The binder covers a mostly helical patch of NrdI, the class Ib ribonucleoside-diphosphate reductase assembly flavoprotein from Macrococcus. Small and greasy side chains lie beside a tyrosine there, among arginines, glutamates and some loop backbone. An 82-residue minibinder meets this surface with its first and third helices. All structures and changes in binding described here come from computation, not measurement.

Target sequence: MKKIKIVYYSRTGNVKAFVERYLNEYETVDISEVKAINTPYVLITPTYDFGQVPEVVTKWLRKNNGCMVGVIASGNMAWGKLYGHAGDVLSDMYDVPLLAKFELRGNVADGMRIEYELERLLDEKGKIL

Starting binder: SEEEREARRLRKRLARLFGRLLRLLRDPSSDLDEIERVLEQVKAVIRQVKDVSPSAKREDIAILEKIVARAEAELERRRAAQ

Predicted structure:
Amino acid sequence: MKKIKIVYYSRTGNVKAFVERYLNEYETVDISEVKAINTPYVLITPTYDFGQVPEVVTKWLRKNNGCMVGVIASGNMAWGKLYGHAGDVLSDMYDVPLLAKFELRGNVADGMRIEYELERLLDEKGKIL
Amino acid sequence: SEEEREARRLRKRLARLFGRLLRLLRDPSSDLDEIERVLEQVKAVIRQVKDVSPSAKREDIAILEKIVARAEAELERRRAAQ
């Protein structure tokens, strides 16, 4: 079965730990190791203080947003309404679905939810073609 | 091994059912009988995972069981409001 590629950025290791533990059946690549991508992918980004998208991510997306088909954000619930806000920003900016938010390193339920949403997204894109 | 293949199959089935359950609960207009049906399927598969793979991470199972308990409470709340 064809799976969507996952591109992620991980400043503190939380996102990296999440994808390695719970999304290990997917092809995952660190944003720093990919200059350009021309196949469909979902982005996972942490959220910086005050709900901001990391600058590394915004710079990379200037050249790579064309094939982004969804976004997932991590955050810290201590930020309240700004929890995972980077996902909301990117979803609005690039008109792609925000598939999920998870806190810190996530957990097994986050992984199962994301897997389900990725399969739904793949089915929807296949139907649009 | 056969046990590893069975555990992998159950884990995938669990992810599909669990994802469906969470999506149903997010929508306040969801059919309550459907929520109950999917919830019972999730509980059954969790038991099967525990039986087939005793080494399944206990903390992961505990998280799933806590969420199932919250789902049960939410279903009861919605039924009482009808």

Every edit is to the binder. Each trial is made from, and compared with, the running best, initially the starting design.

Problem: If we swap in R23H and I67T, does the binder hold the target any differently?

Solution: Yes, it is predicted to hold on better, and both edits carry forward. In helix 1, R23 packs against target Y116 and R120 and forms a salt bridge with target E117, but brings its positive charge close to R120. H23 fits against all three and hydrogen bonds to E117, plausibly keeping a polar partner while easing the repulsion. Position 67, in helix 3, only grazes target A109 before and after. Binder R26 also gains a hydrogen bond to the target's L99 backbone, while binder R11 loses its salt bridge to target E115. Neither edit can be credited alone.

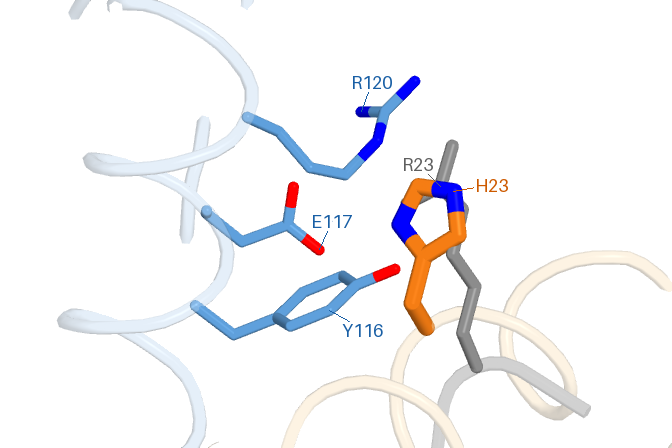
R23H beside target Y116, E117 and R120, with the old side chain gray, the new one orange and target residues blue. Here and below, any dashes link polar atoms that lie close in one sampled model; a bond that most other predictions lack is treated as absent in the text.

Problem: Do L14M, A15Y and R20P improve complementarity at the interface?

Solution: No, predicted binding worsens sharply. In helix 1, L14 and A15 both rest on target M112; Y15 still does, but M14 has no steady contact. P20 stays against target Y116 without arginine's hydrogen bond, and binder F18 loses target A109. Proline inside a helix is a likely culprit, though it is not isolated.

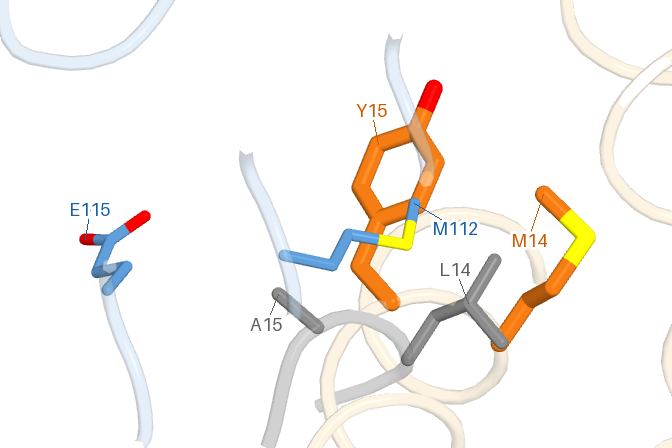
A15Y and L14M with target M112 and E115.

Problem: Should I expect H23L, I63A and L64V to leave binding intact, or change it?

Solution: Expect a large change for the worse, with no reliable bound arrangement predicted. L23 cannot make histidine's hydrogen bond to target E117. In helix 3, I63 lies on target N107 and V108, and L64 on target V108, A109 and M112. Shrinking both probably weakens that helix's grip as well.

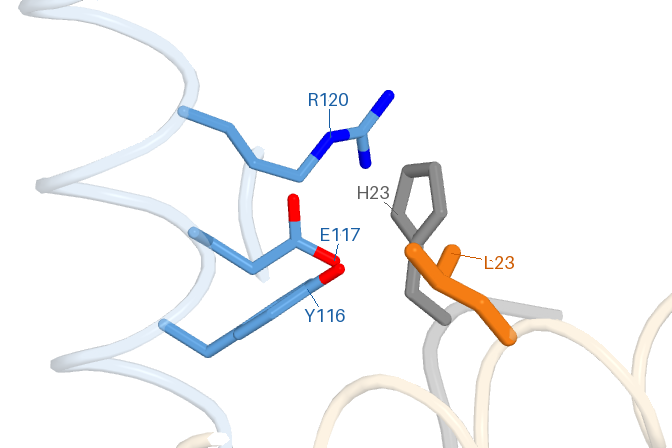
H23L with target Y116, E117 and R120.

Problem: Characterise the effect of R16F and A71S on binding.

Solution: Favourable: predicted binding improves, and both edits join the running best. In helix 1, R16 only brushes target Y116, whereas F16 packs against it. Pairing aromatic rings may explain the gain, since position 71 in helix 3 has no steady target contact either way, but an indirect effect of serine remains possible.

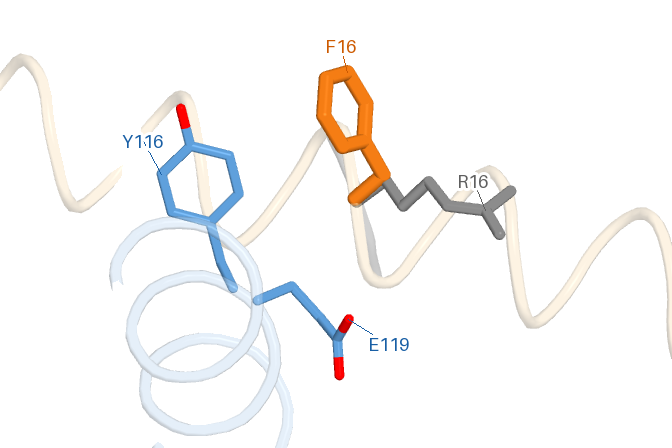
R16F with target Y116 and E119.

Problem: Is the variant with R11E, F18M and R70Q a gain or a loss for binding?

Solution: A predicted gain, so all three edits are kept. In helix 1, F18 touches target A109 and M112, while the more flexible M18 touches only M112. Positions 11 and 70 make no lasting target contact before or after, although these edits lower the binder's positive charge. The contacts do not explain the improvement.

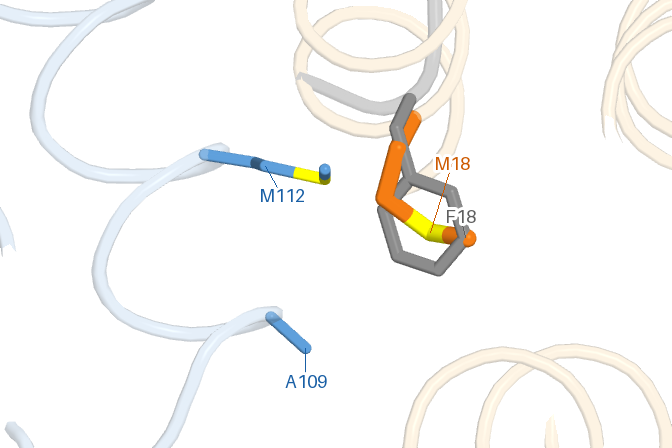
F18M with target A109 and M112.

Problem: Categorise R26M with T67F: affinity-enhancing, affinity-reducing, or affinity-neutral.

Solution: Strongly affinity-reducing, as modelled, so the running best stands. From helix 1, R26 hydrogen bonds to the backbone of target L98 and L99 and forms a salt bridge with target E117. Methionine can do neither and loses steady contact. F67 packs on target A109 more than threonine does, but this apparently fails to compensate, and its bulk may add to the harm.

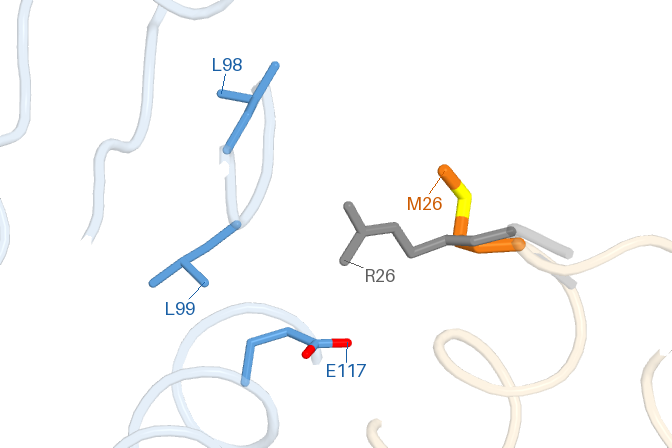
R26M with target L98, L99 and E117.

Problem: If we swap in H23Q and L64V, does the binder's hold change?

Solution: Yes, it is predicted to lose much of its hold. Q23 still lies against target Y116 and R120 but loses target E117, hydrogen bond included, so polarity alone seems not to replace histidine. The shorter V64 keeps target M112 but no longer reaches V108 or A109. Either loss could contribute.

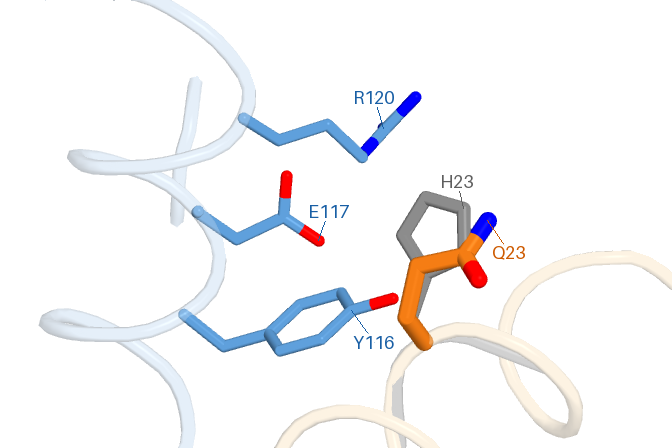
H23Q with target Y116, E117 and R120.

Problem: Do G19V, R20Q and L64V improve complementarity?

Solution: No, computed binding is far worse, and the binder finds no dependable placement. G19 in helix 1 sits just within reach of target M112, R113 and Y116, where a branched side chain may not fit. The variant also replaces R20, which rests on target Y116, and again shortens L64, so the cause is unresolved.

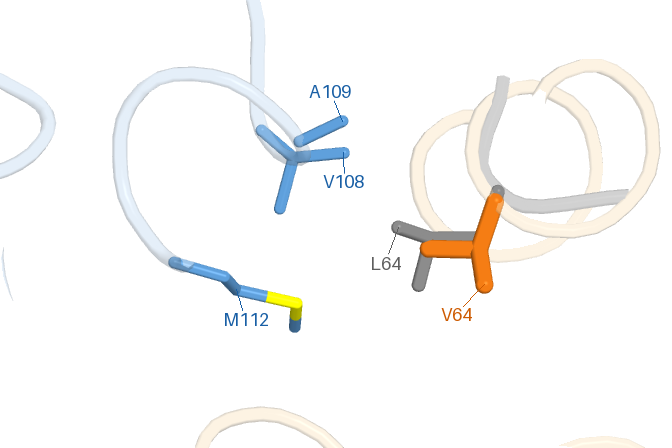
L64V with target V108, A109 and M112, the variant laid onto the earlier design's pose.

Problem: Should I expect G19S and L64F to leave binding intact?

Solution: No, expect it to change greatly for the worse; the model cannot dock this variant with confidence. Serine adds a small polar group where glycine skims the target helix. Phenylalanine remains hydrophobic but may be too broad for leucine's place against target V108, A109 and M112. Crowding at either site is plausible.

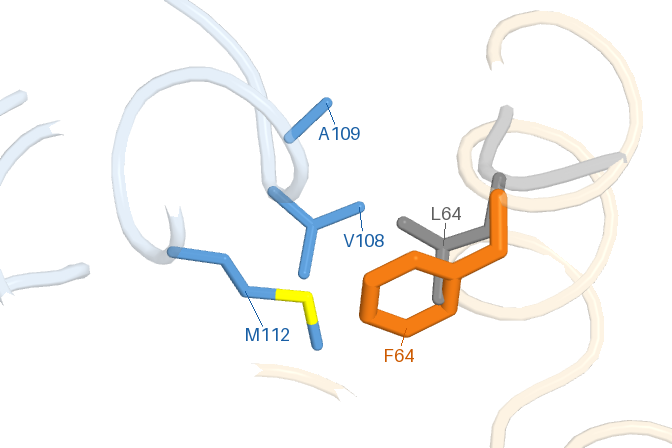
L64F with target V108, A109 and M112, the variant overlaid on the earlier design's pose.

Problem: Characterise the effect of G19Y, H23L and L64Q.

Solution: Very unfavourable: predicted binding suffers, and no convincing complex emerges. Y19 puts a large ring where there was no side chain, L23 cannot hydrogen bond to target E117, and Q64 offers a polar amide to a greasy patch. Any of these could disrupt the fit.

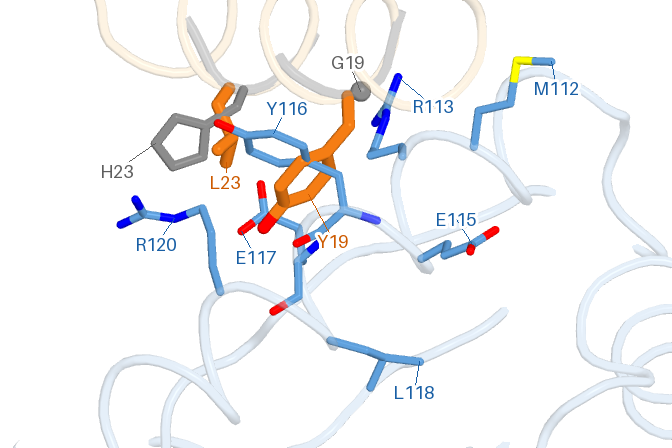
G19Y and H23L with target M112, R113, Y116, E117 and R120, the variant laid onto the earlier design's pose.

Problem: Is I63Y with T67H a gain or a loss?

Solution: Seemingly a heavy loss, since the prediction yields no trustworthy binding mode. I63 rests on target N107 and V108, and T67 grazes target A109. Two rings on successive turns of helix 3 may take more room than this surface allows.

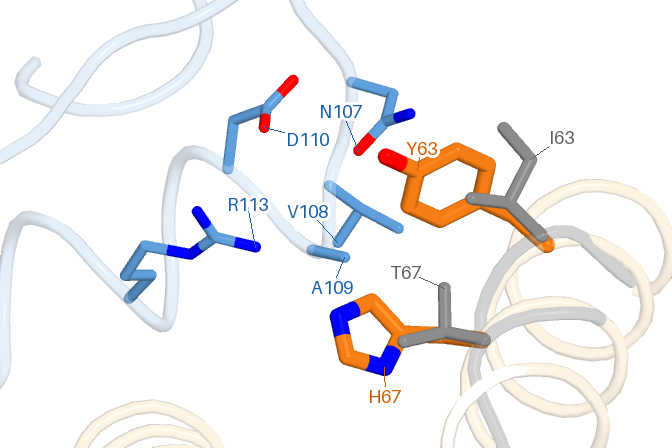
I63Y and T67H with target N107, V108, A109, D110 and R113, the variant overlaid on the earlier design's pose.

Problem: Categorise the effect of F16H, L22V and L64M on affinity.

Solution: Predicted to be strongly affinity-reducing. In helix 1, H16 still meets target Y116 and V22 still meets target R113, though both are smaller than the residues they replace. M64 keeps target M112 but loses V108 and A109, hinting that leucine's shape matters beyond its greasiness. Binder R26 also ends up near the like charge of target R113.

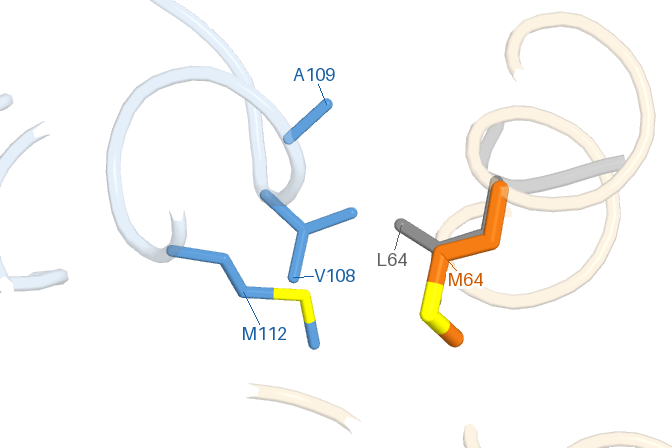
L64M with target V108, A109 and M112.

Problem: If we swap in K12L and A15L, does the binder hold on any differently?

Solution: Yes, its predicted hold weakens. In helix 1, K12 has only a marginal contact with target E25, and L12 has no steady one. L15 keeps alanine's contact with target M112 and also reaches E115. Losing a loose charge attraction or placing a greasy group beside a carboxylate could each be costly.

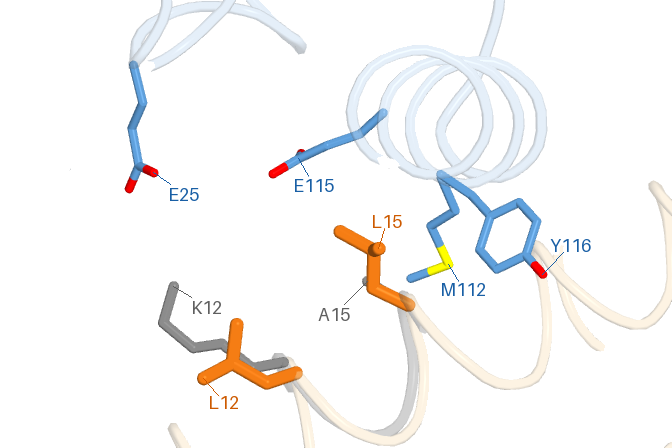
A15L and K12L with target E25, M112, E115 and Y116.

Problem: Do L14Q and D60E improve complementarity?

Solution: No, predicted binding is about unchanged, and the running best stays. Q14 lies against target M112 as leucine does. In helix 3, the longer E60 preserves aspartate's salt bridge with target R21 and its packing on target V108. The retained contacts fit the neutral result.

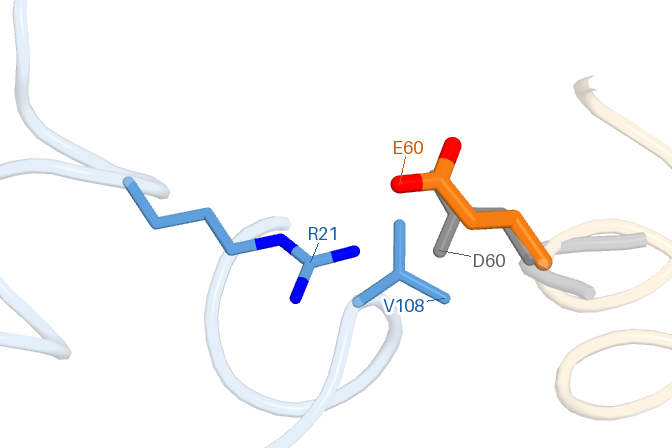
D60E with target R21 and V108.

Problem: Should I expect A15G and D60N to leave binding intact, or change it?

Solution: Expect it to stay essentially intact, so neither edit is adopted. Without alanine's methyl group, G15 hardly reaches target M112. Uncharged N60 remains on target V108 but loses the salt bridge to target R21. That charge pair therefore looks dispensable, unless the edits offset each other.

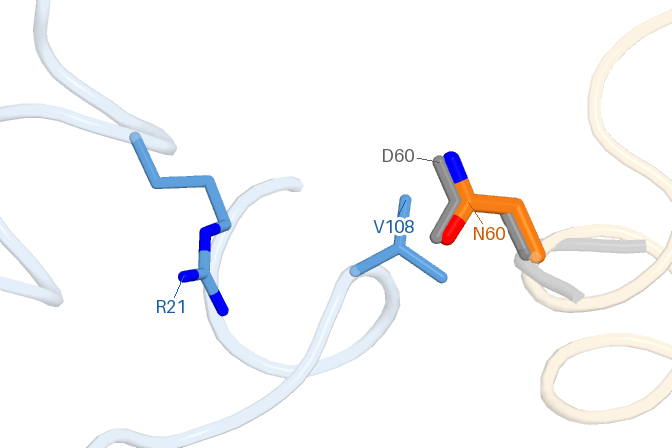
D60N with target R21 and V108.

Problem: Characterise the effect of L14V and I63L.

Solution: Unfavourable: computed binding suffers. The shorter V14 only skims target M112, while L63 keeps isoleucine's contacts with target N107 and V108. Lost reach at position 14 may be responsible, consistent with Q14 keeping that contact in a neutral trial, but a poorer fit at 63 is not excluded.

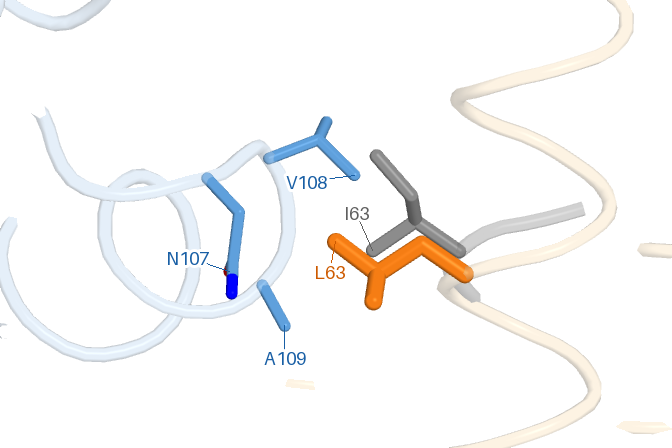
I63L with target N107, V108 and A109.

Problem: Is the variant with L17V, D51E and I63T a gain or a loss?

Solution: Seemingly neither; the prediction is a wash, and the running best remains. Positions 17 in helix 1 and 51 in helix 2 have no steady target contact in either form. T63 still packs on target N107 and V108, perhaps because threonine branches close to the backbone, as isoleucine does.

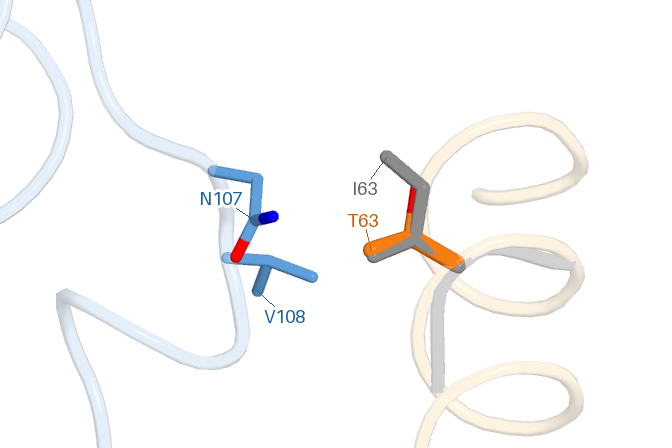
I63T with target N107 and V108.

The overall best carries R11E, R16F, F18M, R23H, I67T, R70Q and A71S. It is predicted to bind far better than the starting design, with a confidently modelled interface.

Final binder: SEEEREARRLEKRLAFLMGRLLHLLRDPSSDLDEIERVLEQVKAVIRQVKDVSPSAKREDIAILEKTVAQSEAELERRRAAQ

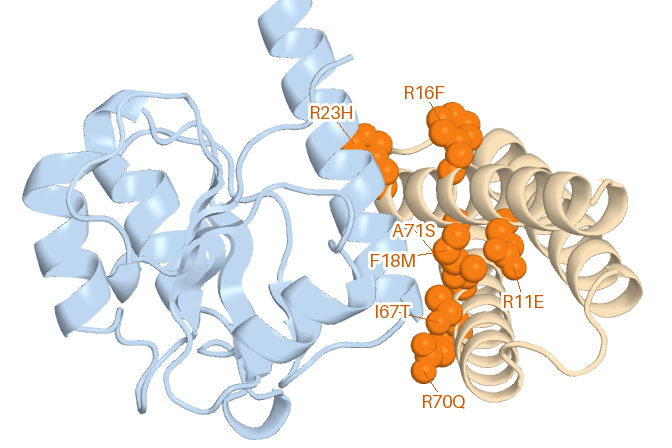
The final complex, with the target pale blue, the binder pale orange and side chains that differ from the start as orange spheres.

For this target, the predictions favour hydrophobic packing flanked by well-placed polar groups, with the caution that every trial combines edits. Binder L64 covers target V108, A109 and M112, and every variant replacing it fares far worse. Binder L14, A15 and M18 also gather around M112, with glutamine tolerated at 14 and glycine at 15. Binder F16 and R20 lie against target Y116, and binder L22 against target R113. On the polar side, the predictions favour histidine at 23, hydrogen bonded to target E117, and arginine at 26, reaching both E117 and the backbone of target L98 and L99. Position 63 suits a compact branched residue, isoleucine or threonine, against target N107 and V108. Position 60 accepts aspartate, glutamate or asparagine.

The predictions argue against proline within helix 1, rings at 63 and 67, larger residues at 15, and losing the hydrogen bonds at 23 and 26. Glycine is the safest choice at 19, although it is only ever replaced together with L64.